Reading a nanobody interface with Methanoplanus MazF

The target was a Methanoplanus protein annotated as a transcriptional modulator of MazE/toxin, MazF, and the sequence used may be just one domain of it.

Target sequence: MPAYRKGDVVLATVGMNGRWPDKVRPAVIIRDSGGKDVELCPVTSRIPNSGNFIPVELYDFESGGLDMFSESYILLSEKRTIKKREIVCRKGRLSKEFILEITAAFSS

The site combined a loop (I47 to N52), a strand (F53 to P55) with nearby Y73, helical residues including D60, F98, E101, A104 and A105, and the chain's end at S108. The binder was a nanobody, numbered here sequentially along its chain rather than by an antibody convention.

Starting nanobody: QVQLVESGGGLVQPGRSLRLSCAASGYTLSNVNVAWYRQAPGKQRELVASIFSLGRLLYADSVKGRFTISRDNGKNTVYLQMNSLKPEDTAVYYCNVGAINYWGQGTQVTVSS

Predicted complex (target, then binder):
């Protein structure tokens, strides 16, 4: 069973806002509790006009990165749980510093 | 009870400045994402500027170099300094806390001769 870490960037089958059909898109792993499921946030190239989000830049990647994406926004309000088998592949990993920014953004 | 109160809007001539304030009560703004949006009559709401949890900033292209978002944690307030105002900046400006999907009532900015 594959193990993921917070800040891993993957391609996964996921929808957004309920307005878009499920499709393969970039996503950021938020949590893996060791089972068959994983929590992640989808990534979009469209600047949001509502909701909780954070932009991601090339300098935010520890490995992999923007060569696979244009302008990108992590949709923190769209966090969801999916089965690990819905993950197509790993694309990169965010820096420790940016993972701290993401973690802080979920604080209420 | 959470409240967000925008203030600082008004009628000004082109080229002038305004500073908008978004003051929060019942919720701490110091380490969350806060954004200013605007909506002009007949147009869709658009992002103007965001300040993110640890200080990262984002600006719409139309306001870069003219507007500055900032946060004063001691006053639990987020500001939008708007310089070199243009008629195209005329809109109702809204403060938003994304994590709780909370919006203020808005403050009108009108830029006109």
């Amino acid at each position: 069973m594959p193990a993921y870490r917070k800040g891993d960037v993957v391609l996964a089958t996921v929808g957004m806002n309920g307005r878009w059909p499920d499709k393969v898109r970039p996503a950021v792993i938020i949590r893996d509790s060791g089972g068959k499921d994983v929590e992640l946030c989808p990534v979009t190239s469209r600047i949001p006009n509502s909701g909780n989000f954070i932009p991601v830049e090339l300098y935010d990647f520890e490995s992999g990165g923007l060569d696979m994406f244009s302008e990108s926004y992590i949709l923190l309000s769209e966090k969801r749980t999916i089965k690990k088998r819905e993950i197509v592949c790993r694309k990169g990993r965010l820096s420790k510093e940016f993972i701290l920014e993401i973690t802080a953004a979920f604080s209420s | 009870q959470v409240q967000l109160v925008e203030s600082g809007g008004g009628l000004v001539q082109p080229g002038r400045s305004l500073r908008l304030s978004c003051a929060a009560s019942g919720y701490t703004l110091s380490n969350v994402n806060v954004a200013w949006y605007r909506q002009a009559p007949g147009k869709q709401r658009e992002l103007v500027a965001s300040i993110f949890s640890l200080g990262r900033l984002l600006y719409a292209d139309s306001v870069k170099g003219r507007f500055t978002i900032s946060r004063d944690n001691g006053k639990n307030t987020v500001y939008l300094q708007m310089n070199s105002l243009k008629p195209e900046d005329t809109a109702v400006y809204y403060c938003n806390v994304g994590a709780i999907n909370y919006w203020g009532q808005g403050t009108q900015v009108t830029v006109s001769s």

All structures and binding changes described here came from computational predictions, and none was measured. Each candidate was built on the best design so far, called the baseline, and compared with it. Mutations always refer to the nanobody.

At the start, the nanobody's CDR2 loop lay across the target's strand and helices, while CDR1 reached target N52, F53 and S108. Framework residues Y37, R45 and L47 met the target's loop.

The first candidate changed F to L at position 52 and A to M at position 99, and its predicted binding dropped. In CDR2, the phenylalanine had rested against target F53, I54 and P55, whereas leucine reached only the latter two. In CDR3, methionine extended to target F106, S107 and S108, but the nanobody's S53 lost its hydrogen bond to the backbone of target E101. Losing the aromatic contact may have outweighed the extra reach, though the two mutations could not be separated.

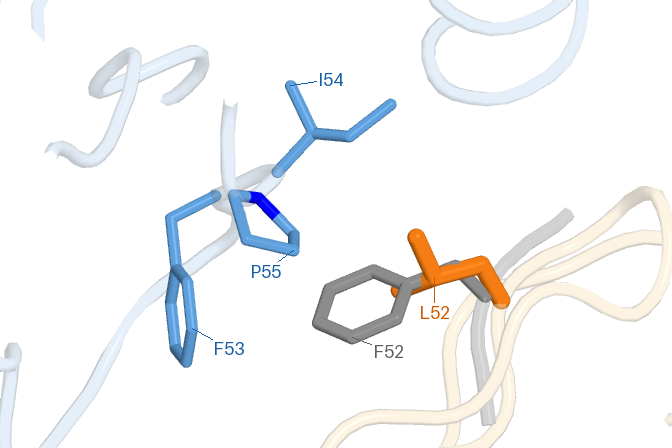
F to L at position 52 beside target F53, I54 and P55, with the old side chain gray, the new one orange and target residues blue. Each close-up shows one of several predicted models, with close polar atoms joined by dashes; some don't hold up in repeat predictions, and the text doesn't count them.

Changing R to I at position 56 pointed to a large possible loss of affinity. This CDR2 arginine had formed salt bridges with target D60 and E101, hydrogen-bonded to Y59 and lain against P55 and F98. With isoleucine, the complex could not be modelled reliably. A short hydrocarbon offers nothing to acidic neighbours, which probably explained the loss.

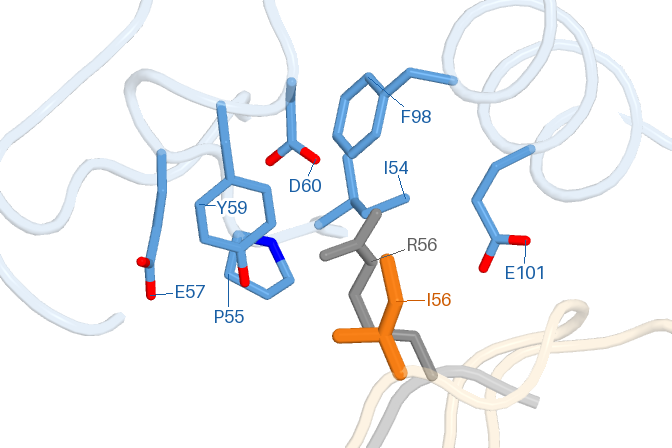
R to I at position 56, with target P55, Y59, D60, F98 and E101.

With Y to H at position 27 and A to V at position 99, the next candidate came out ahead of the baseline in predicted affinity. Histidine in CDR1 kept the tyrosine's contact with target S108. Alanine had only grazed target N52 and A105, while valine settled against S108. A little more bulk near the target's tail may have helped, but neither mutation could take the credit alone. Both entered the baseline.

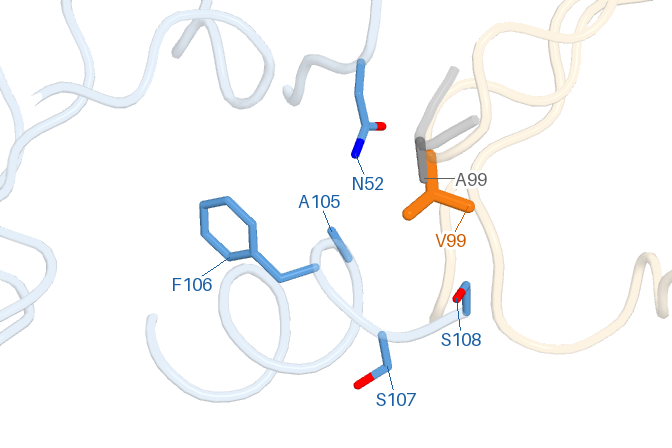
A to V at position 99, with target N52, A105, F106, S107 and S108.

Predicted binding fell with F to L at position 52 and V to I at position 99. Leucine again failed to reach target F53. Isoleucine added a contact with target F106, but the nanobody's H27 left target S108 and its R56 left target P55. Once more, extra reach at 99 had not made up for a smaller, nonaromatic residue at 52, although either mutation might have contributed to the drop.

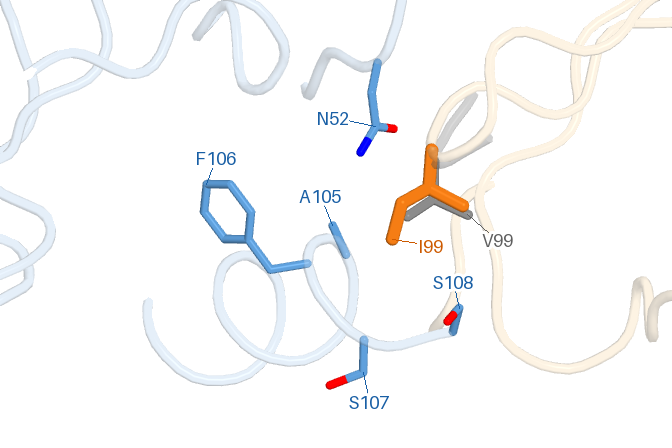
V to I at position 99, with target A105, F106, S107 and S108.

Mutating F to P at position 52 suggested a steep loss of affinity, and no trustworthy pose emerged. Proline removed the ring that had covered target F53, I54 and P55. It also restricts the backbone and lacks an amide hydrogen, so it may have distorted CDR2.

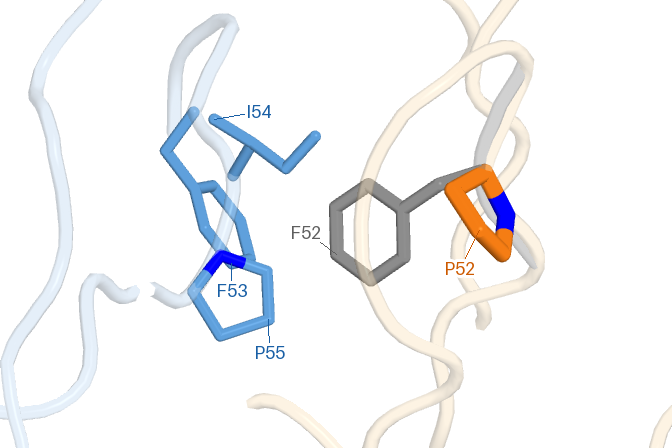
F to P at position 52, overlaid on the baseline's pose, with target F53, I54 and P55.

The candidate with L to Y at position 54 came out behind in predicted affinity. Tyrosine in this CDR2 position touched the same helical residues as leucine, target E101 and A104, so its bulk bought no new partner. The framework residue W103 also lost contact with target S50. A rigid ring may have suited the helix surface less well, but the contacts gave no clear cause.

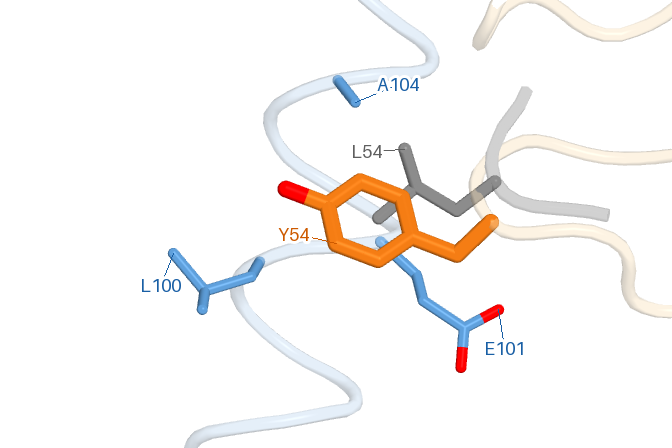
L to Y at position 54, with target L100, E101 and A104.

Binding was predicted to weaken with N to F at position 31. Both side chains at this CDR1 position merely brushed target A104, so the hydrophobic ring found little to bury itself against. Elsewhere, the nanobody's S53 gained contact with target A105 while its W103 lost target S50, an exchange that did not clearly explain the result.

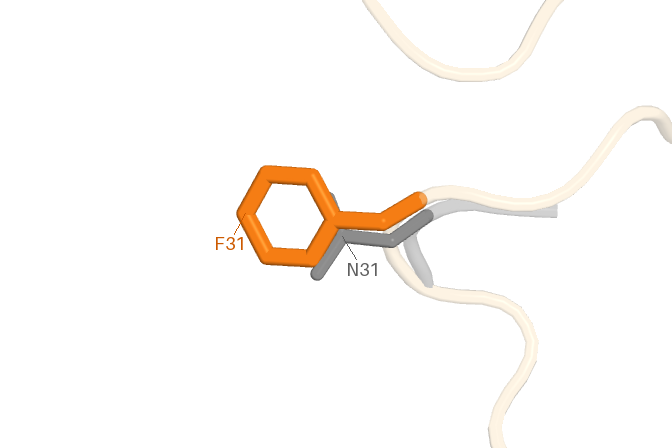
N to F at position 31, with no target residue near enough to be drawn.

Changing L to F at position 54 signalled a possible affinity loss. Phenylalanine kept target E101 and A104 and added L100, and the nanobody's V99 reached target F106, although its W103 again left target S50. Additional contacts thus did not guarantee a better prediction. Since tyrosine had also fallen behind, the difficulty probably lay with the ring and not with the hydroxyl.

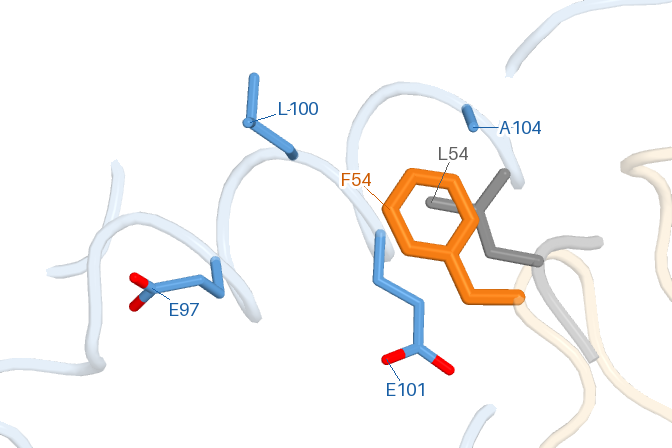
L to F at position 54, with target L100, E101 and A104.

The candidate carrying R to L at position 56 trailed the baseline badly in predicted affinity and had no dependable pose. Leucine could in principle have rested on target P55 and F98, but it could not replace the salt bridges to D60 and E101. As with isoleucine, hydrophobic character seemed insufficient here.

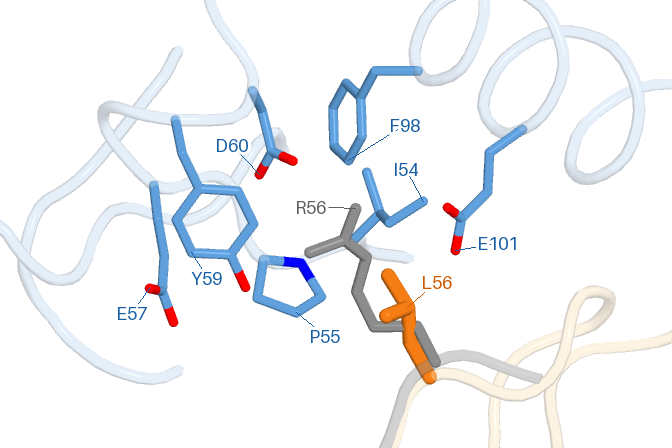
R to L at position 56, with target P55, D60, F98 and E101.

Modelled binding dropped with H to S at position 27. Histidine had leaned on target S108, whereas serine made no lasting contact. The nanobody's V32 picked up S108 instead, apparently without compensating. Both tyrosine and histidine had reached the target's tail, and serine was probably too short.

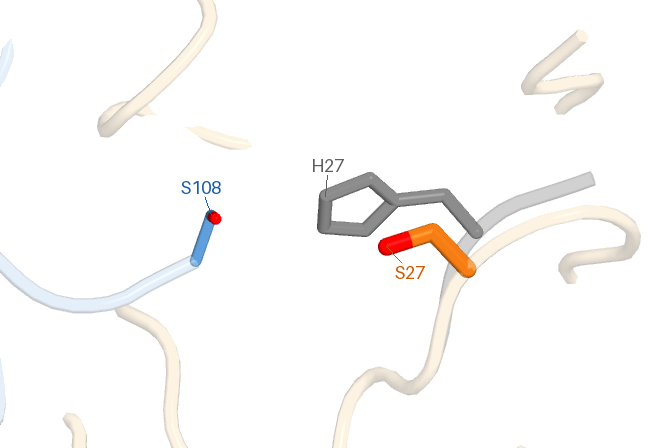
H to S at position 27, with target S108.

Combining N to S at position 33 with L to Q at position 54 indicated a possible loss of affinity. The CDR1 asparagine had hydrogen-bonded to target N52 and the backbone of F53, which the shorter serine hardly reached. Glutamine kept target E101 but gave up A104, and the nanobody's R45 lost its hydrogen bond to the backbone of target N49. Either mutation could have been responsible.

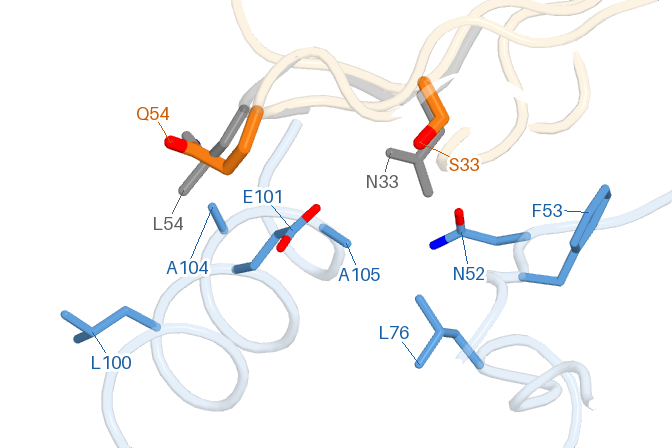
N to S at position 33 and L to Q at position 54, with target N52, F53, E101 and A104.

With R to K at position 56 and L to I at position 58, predicted affinity came out far behind, and the pose was uncertain. Lysine kept the charge but lacked arginine's broad guanidinium group, which may have been needed to engage both target D60 and E101. However, the CDR2 leucine had sat against target F53 and Y73, and isoleucine's different branching might have disturbed that fit, so lysine could not be blamed alone.

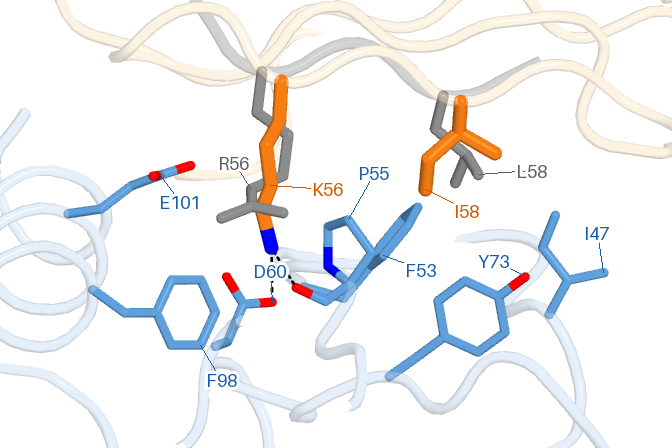
R to K at position 56 and L to I at position 58, with target F53, D60, Y73 and E101.

Predicted binding rose with G to M at position 98. The CDR3 glycine had only skirted target G51, N52 and S77, while methionine lay against N52 and F53, plausibly filling empty space beside the aromatic ring. The nanobody's S53 gained a hydrogen bond to the backbone of target A105, and its L58 reached target P55. Its H27 and W103 lost their contacts, suggesting that neither contact was indispensable. This candidate became the baseline.

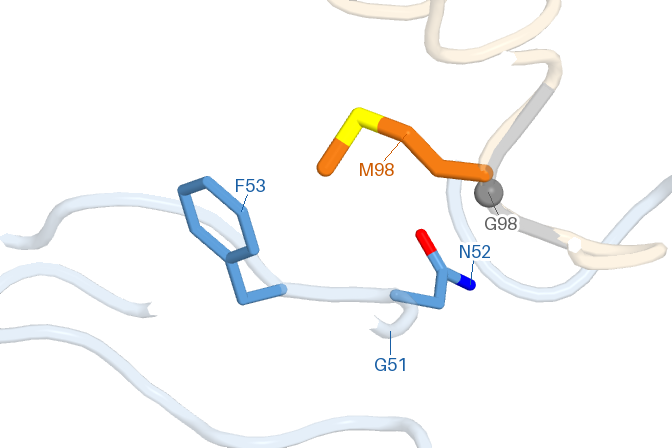
G to M at position 98, with target G51, N52 and F53.

Pairing F to L at position 52 with L to Y at position 58 pointed to a severe affinity loss. Leucine at 52 left target F53, I54 and P55 for E101. Tyrosine at 58 kept target P55 and hydrogen-bonded to D60, but abandoned F53 and Y73. The nanobody's N33 also lost its bond to target N52. The binder appeared to have shifted, and its new polar contacts evidently did not repay the lost packing.

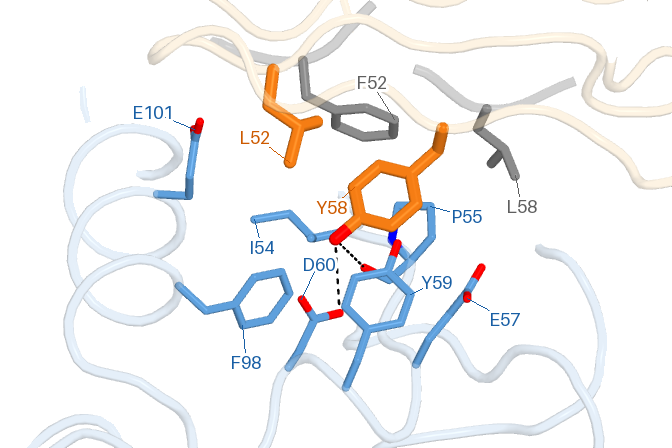
L to Y at position 58 and F to L at position 52, with target I54, P55, D60 and E101.

The candidate with R to W at position 56 fell far behind in predicted affinity and could not be placed with confidence. Tryptophan is large and can donate a hydrogen bond, but it has no charge to pair with target D60 and E101. Size did not appear to substitute for arginine's chemistry.

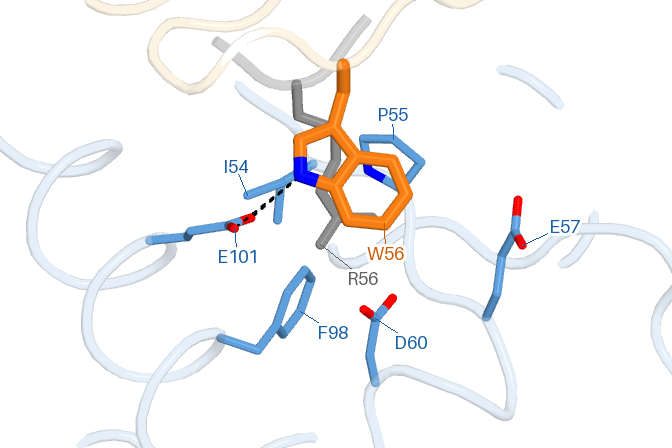
R to W at position 56, with target P55, D60, F98 and E101.

Predicted binding dropped sharply with R to F at position 56 and L to G at position 58, and no reliable pose was found. These mutations removed both the salt bridges and the side chain that had covered target F53, P55 and Y73. Judging from the earlier single mutations, losing arginine might have been enough.

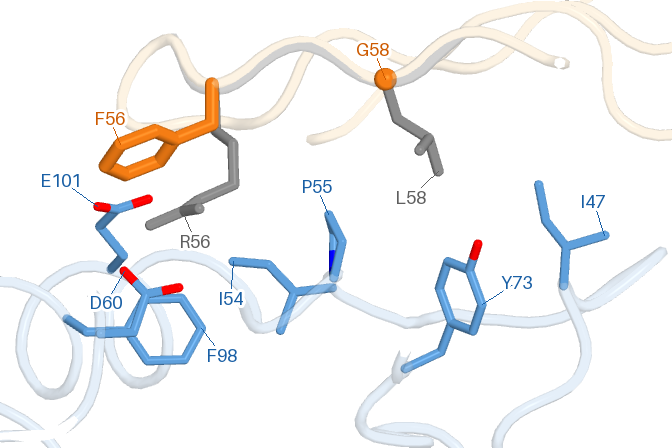
R to F at position 56 and L to G at position 58, overlaid on the baseline's pose, with target P55, D60, Y73 and E101.

Changing L to F at position 54 together with R to S at position 56 suggested a large affinity loss. Serine made no stable contact, leaving target D60 and E101 without their salt-bridge partner. Phenylalanine moved off target A104 toward I54 and P55, and the nanobody's N33 lost its bond to target N52. The loop seemed to have slipped without the arginine to hold it.

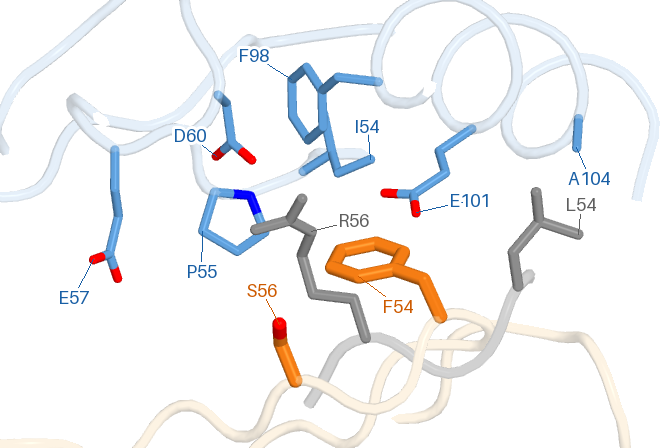
R to S at position 56 and L to F at position 54, with target I54, P55, D60 and E101.

With S to T at position 50 and F to Y at position 52, predicted affinity came out about even, and the baseline stayed. Tyrosine preserved the contacts with target F53, I54 and P55 and added a hydrogen bond to the backbone of F53. At 50, also in CDR2, serine had faintly touched target F53, while threonine made no consistent contact. The result could have reflected two neutral mutations or two opposing ones.

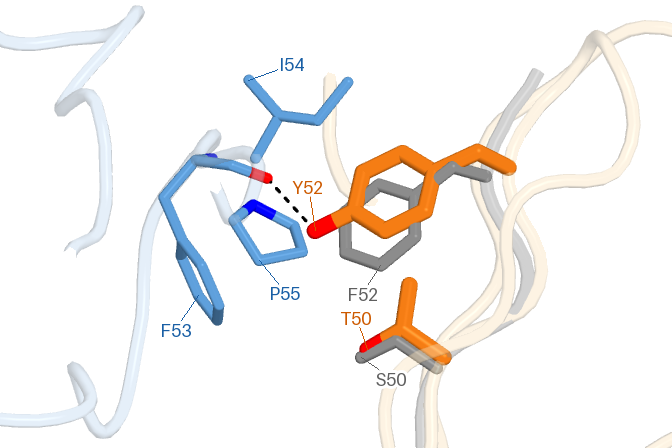
F to Y at position 52 and S to T at position 50, with target F53, I54 and P55.

Given F to Y at position 52 alone, predicted binding rose. The ring again covered the strand, and the hydrogen bond to the backbone of target F53 returned, probably the source of the gain. The nanobody's N31 and N33 gained hydrogen bonds to target S108 and A105 respectively, and its R56 reached target I54, while its S53 lost target A104 and A105. By comparison, threonine at 50 had apparently cancelled the benefit. The tyrosine joined the baseline.

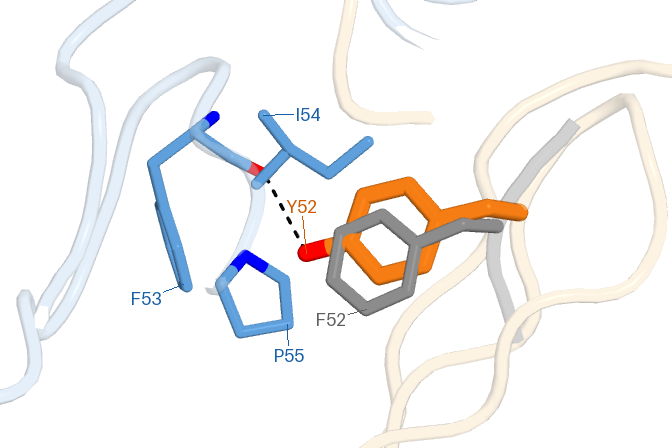
F to Y at position 52, with target F53, I54 and P55.

That candidate was the best overall, with a confidently modelled interface and predicted binding far better than the start. It carried Y to H at position 27, F to Y at position 52, G to M at position 98 and A to V at position 99.

Final nanobody: QVQLVESGGGLVQPGRSLRLSCAASGHTLSNVNVAWYRQAPGKQRELVASIYSLGRLLYADSVKGRFTISRDNGKNTVYLQMNSLKPEDTAVYYCNVMVINYWGQGTQVTVSS

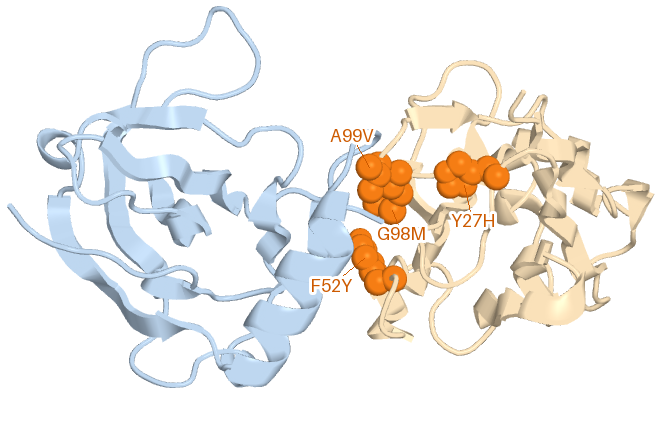
The whole final complex, with the target pale blue, the nanobody pale orange and the side chains that differ from the start as orange spheres.

Taken together, the predictions favored a binder with arginine at 56, pairing with target D60 and E101 while lying against P55 and F98. They favored an aromatic ring at 52 over target F53 to P55, preferably tyrosine with its hydrogen bond to the backbone, and methionine at 98 beside target N52 and F53. Leucine was preferred at 54, against the helix. Leucine at 58, asparagine at 33 and valine at 99 also belonged to the favored design, though they were only varied alongside other mutations. The framework contacts from Y37, R45 and L47 persisted but were never tested. Above all, the predictions argued against replacing arginine at 56 or putting proline at 52. They also disfavored aromatic rings at 54, phenylalanine at 31, serine at 27 and, alongside tyrosine at 52, threonine at 50.